Interviewer: What is the target, and where does the binder sit?

Designer: It is a bacterial DUF1330 domain-containing protein, possibly just one domain of it. An 86-residue minibinder lies against several of its helices and nearby loops. Structures and outcomes here are all computed, and no experiment confirms them.

Interviewer: The target sequence is: MNVENQVQPDPEQIALFVKTEGPVCMVNLLKFKERAEYADGRTTDLTGYEAYSLYATQMRKLVEASGGTFHFTAACVGMLLGKVDEEWDWVGIVEYPSTRAMLEIASSEAFQSIEVHRVAGLKGQLNITTQQSDL

The starting binder is: HASPKEKLERILARIAKNQYQKAAYIIFLKLLMAAFEEKNDEKMEEFIEEYKKFAEKMEKGKNMDEYKEVYEEFLKAVKEIIERHQ

Backbone model:
Amino acid sequence: MNVENQVQPDPEQIALFVKTEGPVCMVNLLKFKERAEYADGRTTDLTGYEAYSLYATQMRKLVEASGGTFHFTAACVGMLLGKVDEEWDWVGIVEYPSTRAMLEIASSEAFQSIEVHRVAGLKGQLNITTQQSDL
Amino acid sequence: HASPKEKLERILARIAKNQYQKAAYIIFLKLLMAAFEEKNDEKMEEFIEEYKKFAEKMEKGKNMDEYKEVYEEFLKAVKEIIERHQ
Repeated sequence: MNVENQVQPDPEQIALFVKTEGPVCMVNLLKFKERAEYADGRTTDLTGYEAYSLYATQMRKLVEASGGTFHFTAACVGMLLGKVDEEWDWVGIVEYPSTRAMLEIASSEAFQSIEVHRVAGLKGQLNITTQQSDL
Repeated sequence: HASPKEKLERILARIAKNQYQKAAYIIFLKLLMAAFEEKNDEKMEEFIEEYKKFAEKMEKGKNMDEYKEVYEEFLKAVKEIIERHQ
């Protein structure tokens, strides 16, 4: 099984995502850069995590305004079971009332103004679409 | 050694590339969502293809003029798709 972290989804992934009906819980597995790298070339002393945190603090507000919830955020501290070539640093579980609600945030000016911090800090991630089960 | 003018031009080109990529992504997301609401799979597939062409050409671009041209081609292409499906 091969794992490939991404920073942006492929267009086909987005197309499938938009077709998912109902609320979604997005499981984010995040890998940070050691040092933040901004697209505009600005000089910074921020770590990747610190830059991403600037984004995440504001993103929580956008998510909550859309009717979503940050259910769980935590540092990854080790692998009890399973082996991967590159371990993730952080996990976040974020619920949205619909895939449309998430994409409306992603295409908003408010999101675009903070997304520069996400890209600056993020080496890559998985973002797994899940739906809460009764089990 | 690159002159100060040459260094500035490279920085401005990188910033412009990033701005065009962001603008096109936002447009693509909005058009894709609208096409899905219309239940128009053909329109969705056409927008996906044009965005992929845009993304590929932007990575091959080398200067501000090329980035601008690629972005304008994308806008023209998606406008034509919209008009064909009216």

The first mutant carries Ile26Asn and Leu29Ala. What do the original residues touch?

Designer: Both are in the binder's first helix. Ile26 rests against target Ser107 and Gln112, and Leu29 against Ile14, Ala106 and Ser107. The mutant is predicted to bind far worse, with no reliable placement on the target. Losing nonpolar bulk probably matters, though the two effects can't be separated. The start remains the incumbent, our best so far.

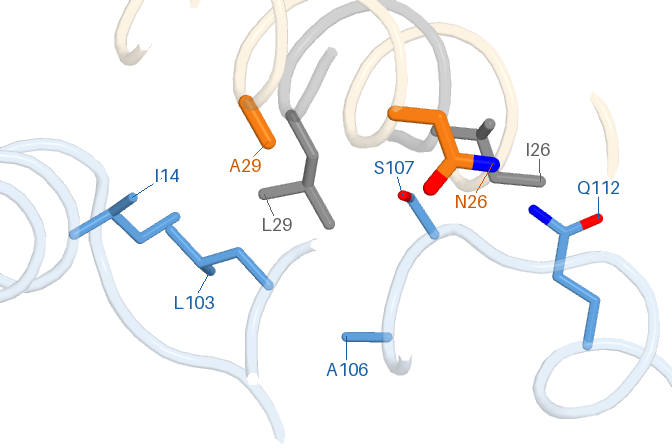
Ile26Asn and Leu29Ala near target Ile14, Leu103, Ala106, Ser107 and Gln112, with old side chains gray, new ones orange and target residues blue. The close-ups each come from a single predicted structure, whose polar contacts are dashed; only those that persist from model to model count as bonds in the text.

Interviewer: What about Phe28Ile, Leu32Tyr and Glu37Ser?

Designer: Phe28 meets target Pro11, Leu32 covers Ile14 and Ala15, and Glu37 forms a salt bridge with Arg100. The combination is computed to be strongly unfavorable. Ile28 loses its hold, Tyr32 extends to target Val18, and Ser37 hydrogen-bonds to Arg100. Binder Ile15 and Ile48 also lose contacts, so the reshaped face may sit poorly.

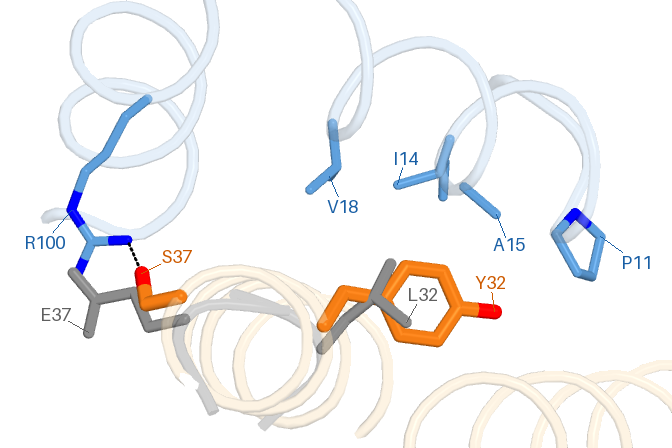
Leu32Tyr and Glu37Ser with target Pro11, Ile14, Ala15, Val18 and Arg100.

Interviewer: And Glu37Gln with Ile48Tyr?

Designer: Glu37 has that salt bridge, and Ile48, in the second helix, leans on target Pro11. This pair badly underperforms in silico. Gln37 hydrogen-bonds to Arg100, while Tyr48 spreads over target Pro11, Glu12 and Ala15. Either the lost charge or crowding by the ring could be responsible.

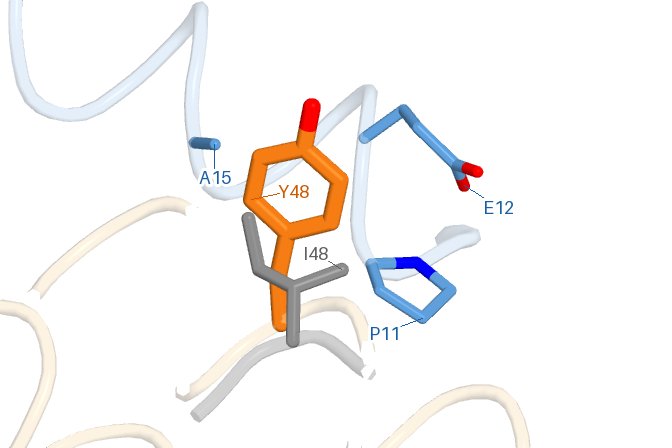
Ile48Tyr with target Pro11, Glu12 and Ala15.

Interviewer: What if Glu37Gln comes with Ile15Lys and Tyr51Thr?

Designer: Besides Glu37's bridge, that involves binder Ile15 against target Asp40 and Tyr51 against Pro11. The set is predicted to be neutral, so the incumbent stays. Lys15 finds no lasting partner, Thr51 still reaches Pro11, and Gln37 again hydrogen-bonds to Arg100. The bridge seems dispensable, which casts suspicion on Tyr48 in the previous mutant.

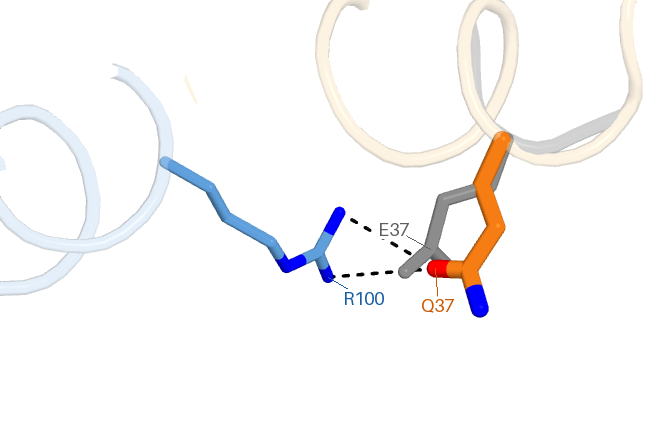
Glu37Gln with target Arg100.

Interviewer: How do Ile26Ala and Gly61Ala fare?

Designer: Ile26 touches target Ser107 and Gln112, while Gly61 is in a loop off the interface. Predicted binding is essentially unchanged. Ala26 keeps only Ser107, Ala61 stays clear, and binder Asn18 settles against target Ala39. Position 26 apparently needs little bulk, so the first mutant more likely suffers from alanine at 29 or a polar group at 26.

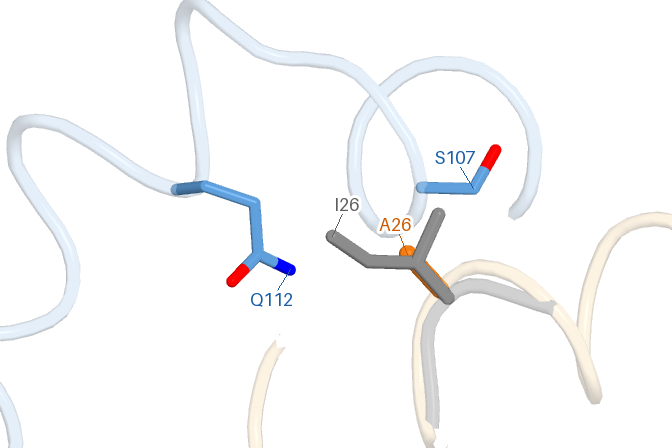
Ile26Ala with target Ser107 and Gln112.

Interviewer: Take Asn18Asp, Leu29Arg and Ala34Val.

Designer: In the incumbent, Asn18 grazes target Ala39, Leu29 lies on Ile14, Ala106 and Ser107, and Ala34 has no regular partner. The mutant is predicted to be severely deleterious, and no trustworthy complex emerges. I suspect Arg29, since burying a charge in a mostly nonpolar patch is costly, but it isn't isolated.

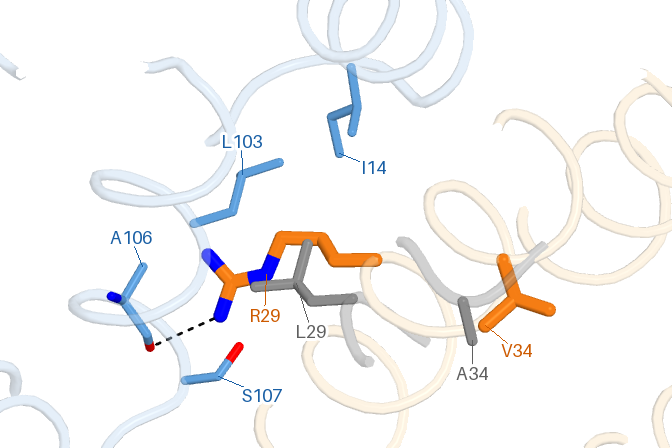
Leu29Arg and Ala34Val with target Ile14, Leu103, Ala106 and Ser107.

Interviewer: What happens with Tyr25Gln, Phe28Tyr and Ala34Arg?

Designer: Tyr25 contacts target Ile14, Phe28 contacts Pro11, and Ala34 is free. The mutant performs on a par with the incumbent in silico. Gln25 hydrogen-bonds to target Gln8, and Tyr28 covers Pro11 and Ile14 while hydrogen-bonding to the Pro11 backbone. Arg34 stays unengaged, and binder Ile48 leaves Pro11. Keeping a similar ring at 28 may preserve the fit.

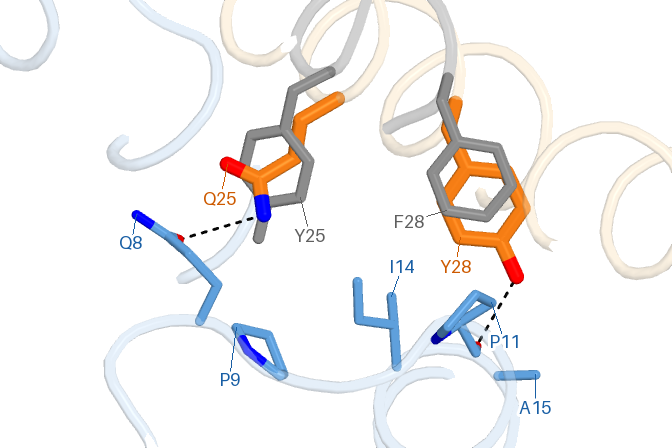
Phe28Tyr and Tyr25Gln with target Gln8, Pro9, Pro11, Ile14 and Ala15.

Interviewer: And Gln21Gly with Lys22Ser?

Designer: Gln21 has no stable partner, but Lys22 pairs with target Glu115. The computed effect is neutral. Gly21 is likewise out of contact, and Ser22 only brushes target Gln112. That salt bridge probably adds little, as is common when water competes for the charges.

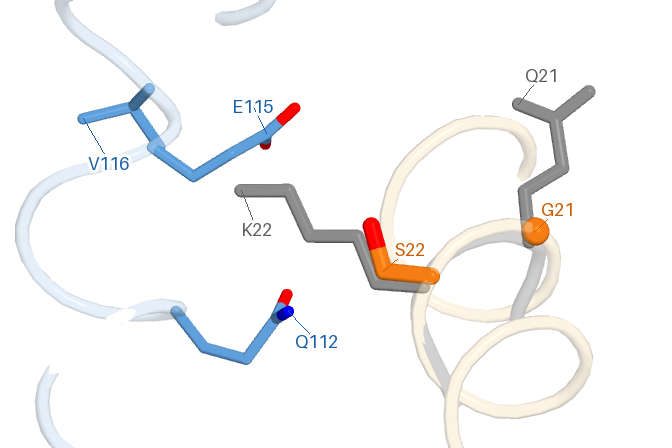
Lys22Ser and Gln21Gly with target Gln112, Glu115 and Val116.

Interviewer: What about Asp41Asn and Lys52Leu, in the second helix?

Designer: Asp41 skims target Lys19, while Lys52 lies along Pro11 and Glu12, forming a salt bridge with the latter. This mutant is predicted to bind worse. Asn41 still skims Lys19, and Leu52 retains only Pro11. Each substitution removes a charge complementary to the target, but either one, or leucine's shape, might account for the drop.

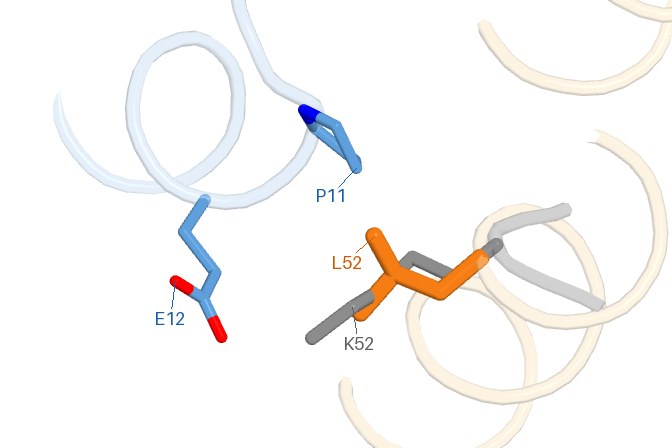
Lys52Leu with target Pro11 and Glu12.

Interviewer: Consider Ile26Ala, Leu29Ile and Phe36His.

Designer: Ile26 and Leu29 flank target Ser107, Leu29 also reaches Ile14 and Ala106, and Phe36 lies over Val18 and Lys19. The mutant is predicted to bind better and becomes the incumbent, with all three substitutions carried forward. Ala26 keeps Ser107, Ile29 trades Ile14 for Leu103, and His36 keeps both partners. Elsewhere, binder Tyr25 hydrogen-bonds to target Gln8, Asp41 bridges to Lys19 and Met44 reaches Ala15, though Ile48 leaves Pro11. Since Ile26Ala looks neutral in the earlier mutant, the other two may drive a better seating.

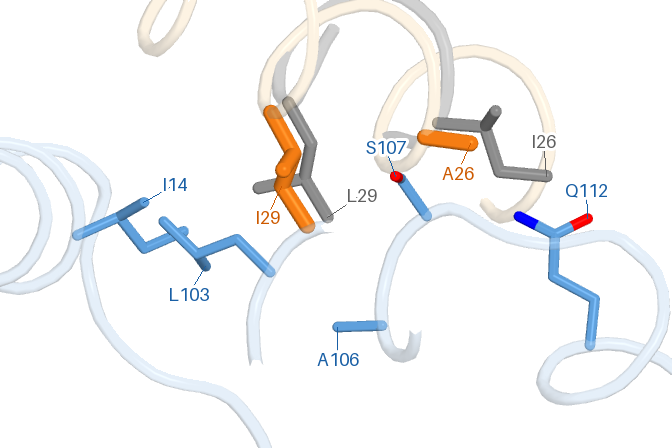
Leu29Ile and Ile26Ala with target Ile14, Leu103, Ala106, Ser107 and Gln112.

Interviewer: On that background, what do Arg14Glu, Phe28Ile and Lys30Glu do?

Designer: Binder Arg14 hydrogen-bonds to the backbone of target Ala39, Phe28 now covers Pro11 and Ile14, and Lys30 rests on Ser107. Together the substitutions are computed to be unfavorable. Glu14 and Ile28 disengage, although Glu30 stays on Ser107 and hydrogen-bonds to it. The bridge from binder Asp41 to target Lys19 also goes. Isoleucine at 28 again fails to reach Pro11, suggesting the ring is useful, though the charge reversals may contribute.

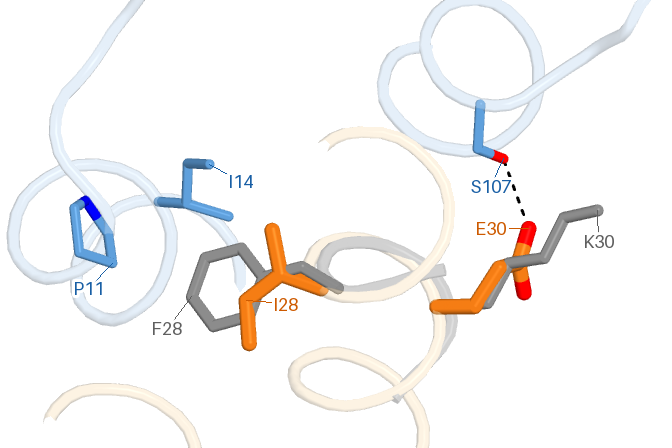
Lys30Glu and Phe28Ile with target Pro11, Ile14 and Ser107.

Interviewer: How about Ala26Lys, Leu32Lys and Met44Phe?

Designer: Ala26 touches target Ser107, Leu32 touches Ile14 and Ala15, and Met44 touches Ala15 and Lys19. Predicted binding is much worse, and the binder's position becomes uncertain. Lys32 would put a charge against a nonpolar surface, and the larger residues at 26 and 44 could add crowding.

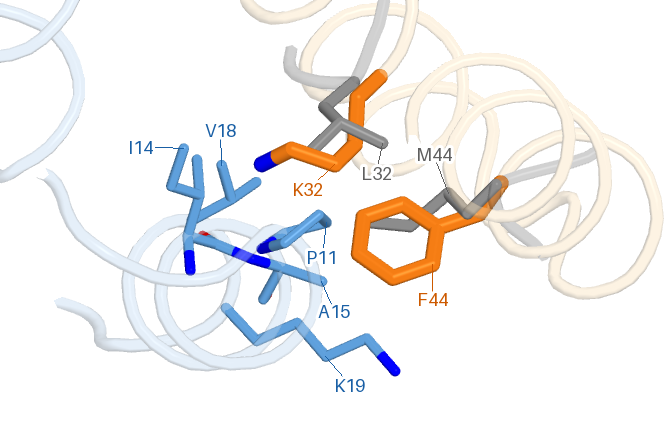
Leu32Lys and Met44Phe, laid onto the earlier design's pose, with target Pro11, Ile14, Ala15, Val18 and Lys19.

Interviewer: And Tyr25Leu with Leu32Ile?

Designer: Tyr25 hydrogen-bonds to target Gln8 and lies against Pro9 and Ile14, while Leu32 covers Ile14 and Ala15. The pair outperforms the incumbent in silico and is carried forward. Leu25 only grazes Gln8 and Ile14, and Ile32 shifts to target Val18. Binder Ile29 gains target Ile14 and Ile48 regains Pro11, while Asp41 loses its bridge. The nonpolar surfaces may mesh more closely, but neither substitution can take sole credit.

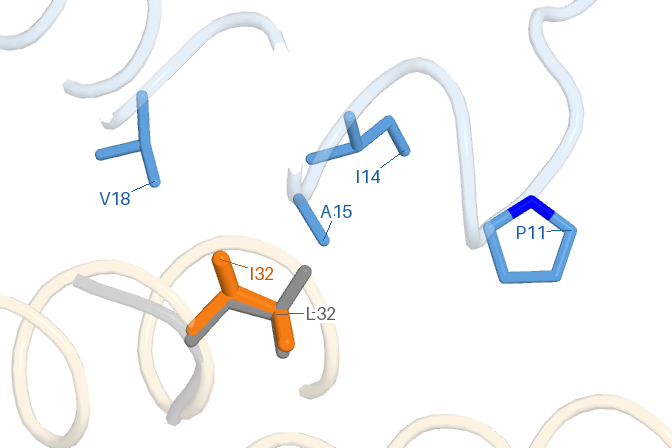
Leu32Ile with target Pro11, Ile14, Ala15 and Val18.

Interviewer: What comes of Asn18Tyr and Phe47Leu?

Designer: Binder Asn18 sits against target Ala39, and Phe47 is off the interface. The pair is predicted to be neutral and isn't kept. Tyr18 contacts target Ala39 and Val116 and hydrogen-bonds to Glu115 and the Val116 backbone, while Leu47 stays clear. Binder Lys22 gives up its bridge to Glu115 and leans on Gln112, so gains and losses may cancel.

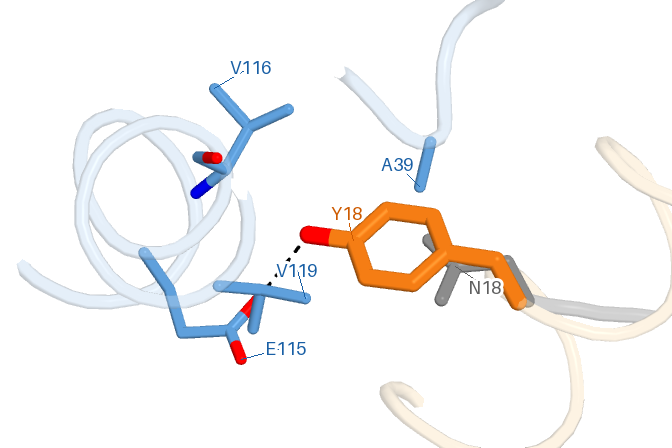
Asn18Tyr with target Ala39, Glu115, Val116 and Val119.

Interviewer: What about Lys22Ser, Ile48Val and Ile81Val?

Designer: Lys22 has its bridge to target Glu115 and a backbone hydrogen bond with Gln112. Ile48 now spans target Pro11, Glu12 and Ala15, and Ile81, in the third helix, makes no contact. The mutant is predicted to bind about as well. Ser22 barely reaches its partners, and Val81 remains apart. Val48 loses Ala15, but binder Ile32 picks it up, perhaps compensating.

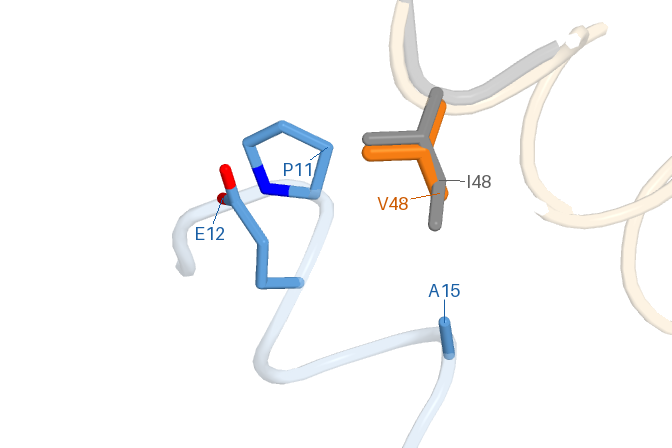
Ile48Val with target Pro11, Glu12 and Ala15.

Interviewer: And Phe28Trp with Met44Tyr?

Designer: Phe28 lies on target Pro11 and Ile14, and Met44 on Ala15 and Lys19. These substitutions are computed to be highly unfavorable. Both new residues keep those partners, and Tyr44 adds a hydrogen bond to the Ala15 backbone. However, binder Ile29 loses target Ile14 and Ala106, and Asn18 loses Ala39. The bulkier rings may prop the surfaces apart.

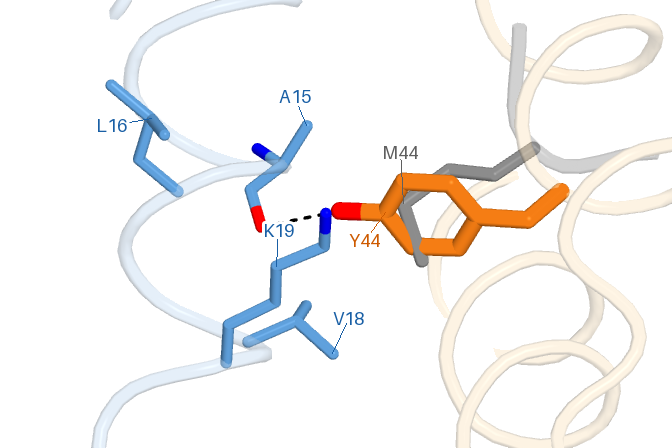
Met44Tyr with target Ala15, Leu16, Val18 and Lys19.

Interviewer: How do Ile15Arg and Leu25Ser compare?

Designer: Binder Ile15 touches target Asp40, and Leu25 has slight contact with Gln8 and Ile14. In silico the mutant roughly matches the incumbent, which stays. Arg15 keeps Asp40 and hydrogen-bonds to its backbone, Ser25 loses contact, and binder Ile29 slips off target Ile14. Both substituted positions appear tolerant of polar side chains.

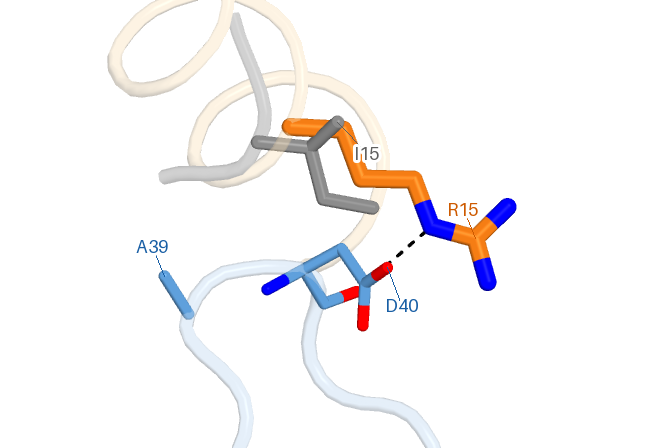
Ile15Arg with target Ala39 and Asp40.

Interviewer: Take Lys22Arg, Ile48Val and Lys52Ala.

Designer: Lys22 engages target Gln112 and Glu115, Ile48 covers Pro11, Glu12 and Ala15, and Lys52 contacts Pro11 and bridges to Glu12. The predicted effect is neutral. Arg22 keeps only the backbone hydrogen bond with Gln112, Val48 again cedes Ala15 to binder Ile32, and Ala52 hardly reaches Pro11. So losing the Glu12 bridge probably doesn't by itself explain the earlier result with Asp41Asn and Lys52Leu.

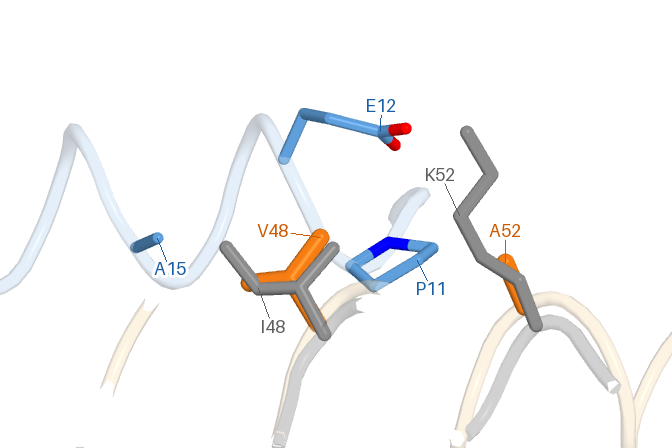
Ile48Val and Lys52Ala with target Pro11, Glu12 and Ala15.

Interviewer: What about Asn18Val, Lys22Tyr and Ile48Asn?

Designer: Asn18 rests on target Ala39, Lys22 engages Gln112 and Glu115, and Ile48 covers Pro11, Glu12 and Ala15. The mutant underperforms by a wide margin in silico. Binder Val18 scarcely meets Ala39, Tyr22 lies against Gln112 and Glu115, and Asn48 keeps Pro11 and Glu12, hydrogen-bonding to the Glu12 backbone. A polar amide may suit this spot less than isoleucine or valine, but the contacts don't single out a cause.

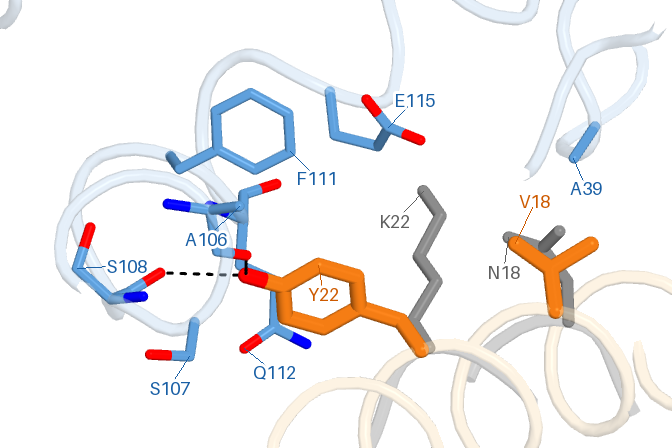
Lys22Tyr and Asn18Val with target Ala39, Ala106, Ser107, Ser108, Phe111, Gln112 and Glu115.

Interviewer: Which design is best overall?

Designer: The one carrying Tyr25Leu, Ile26Ala, Leu29Ile, Leu32Ile and Phe36His. It is predicted to bind far better than the start, with a confidently modelled interface. Its sequence is: HASPKEKLERILARIAKNQYQKAALAIFIKLIMAAHEEKNDEKMEEFIEEYKKFAEKMEKGKNMDEYKEVYEEFLKAVKEIIERHQ

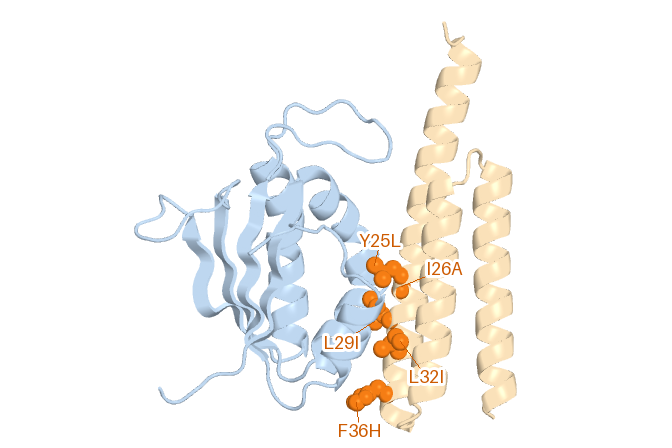
The whole final complex, with the target pale blue, the binder pale orange and side chains that differ from the start as orange spheres.

Interviewer: So what does this target want from a binder?

Designer: The predictions favor a snug, largely nonpolar face built from medium-sized side chains. Isoleucine suits binder position 29, against target Ile14, Leu103, Ala106 and Ser107, and position 32, against Val18. Position 28 favors phenylalanine or tyrosine over target Pro11 and Ile14, and 48 favors isoleucine or valine beside Pro11. Alanine suffices at 26, and histidine fits at 36, over target Val18 and Lys19. Met44 is worth keeping, and Met33, never varied, covers target Arg100, Leu103 and Glu104.

Binder positions 15 and 25 are more forgiving, and the salt bridges from 22, 37 and 52 can each be lost with little predicted change. Because substitutions come in groups, the warnings are inferences: avoid charge at 29 and 32, alanine at 29, isoleucine or tryptophan at 28, aromatic rings at 32, 44 and 48, and asparagine at 48. In these predictions, an extra hydrogen bond doesn't make up for a disturbed nonpolar fit.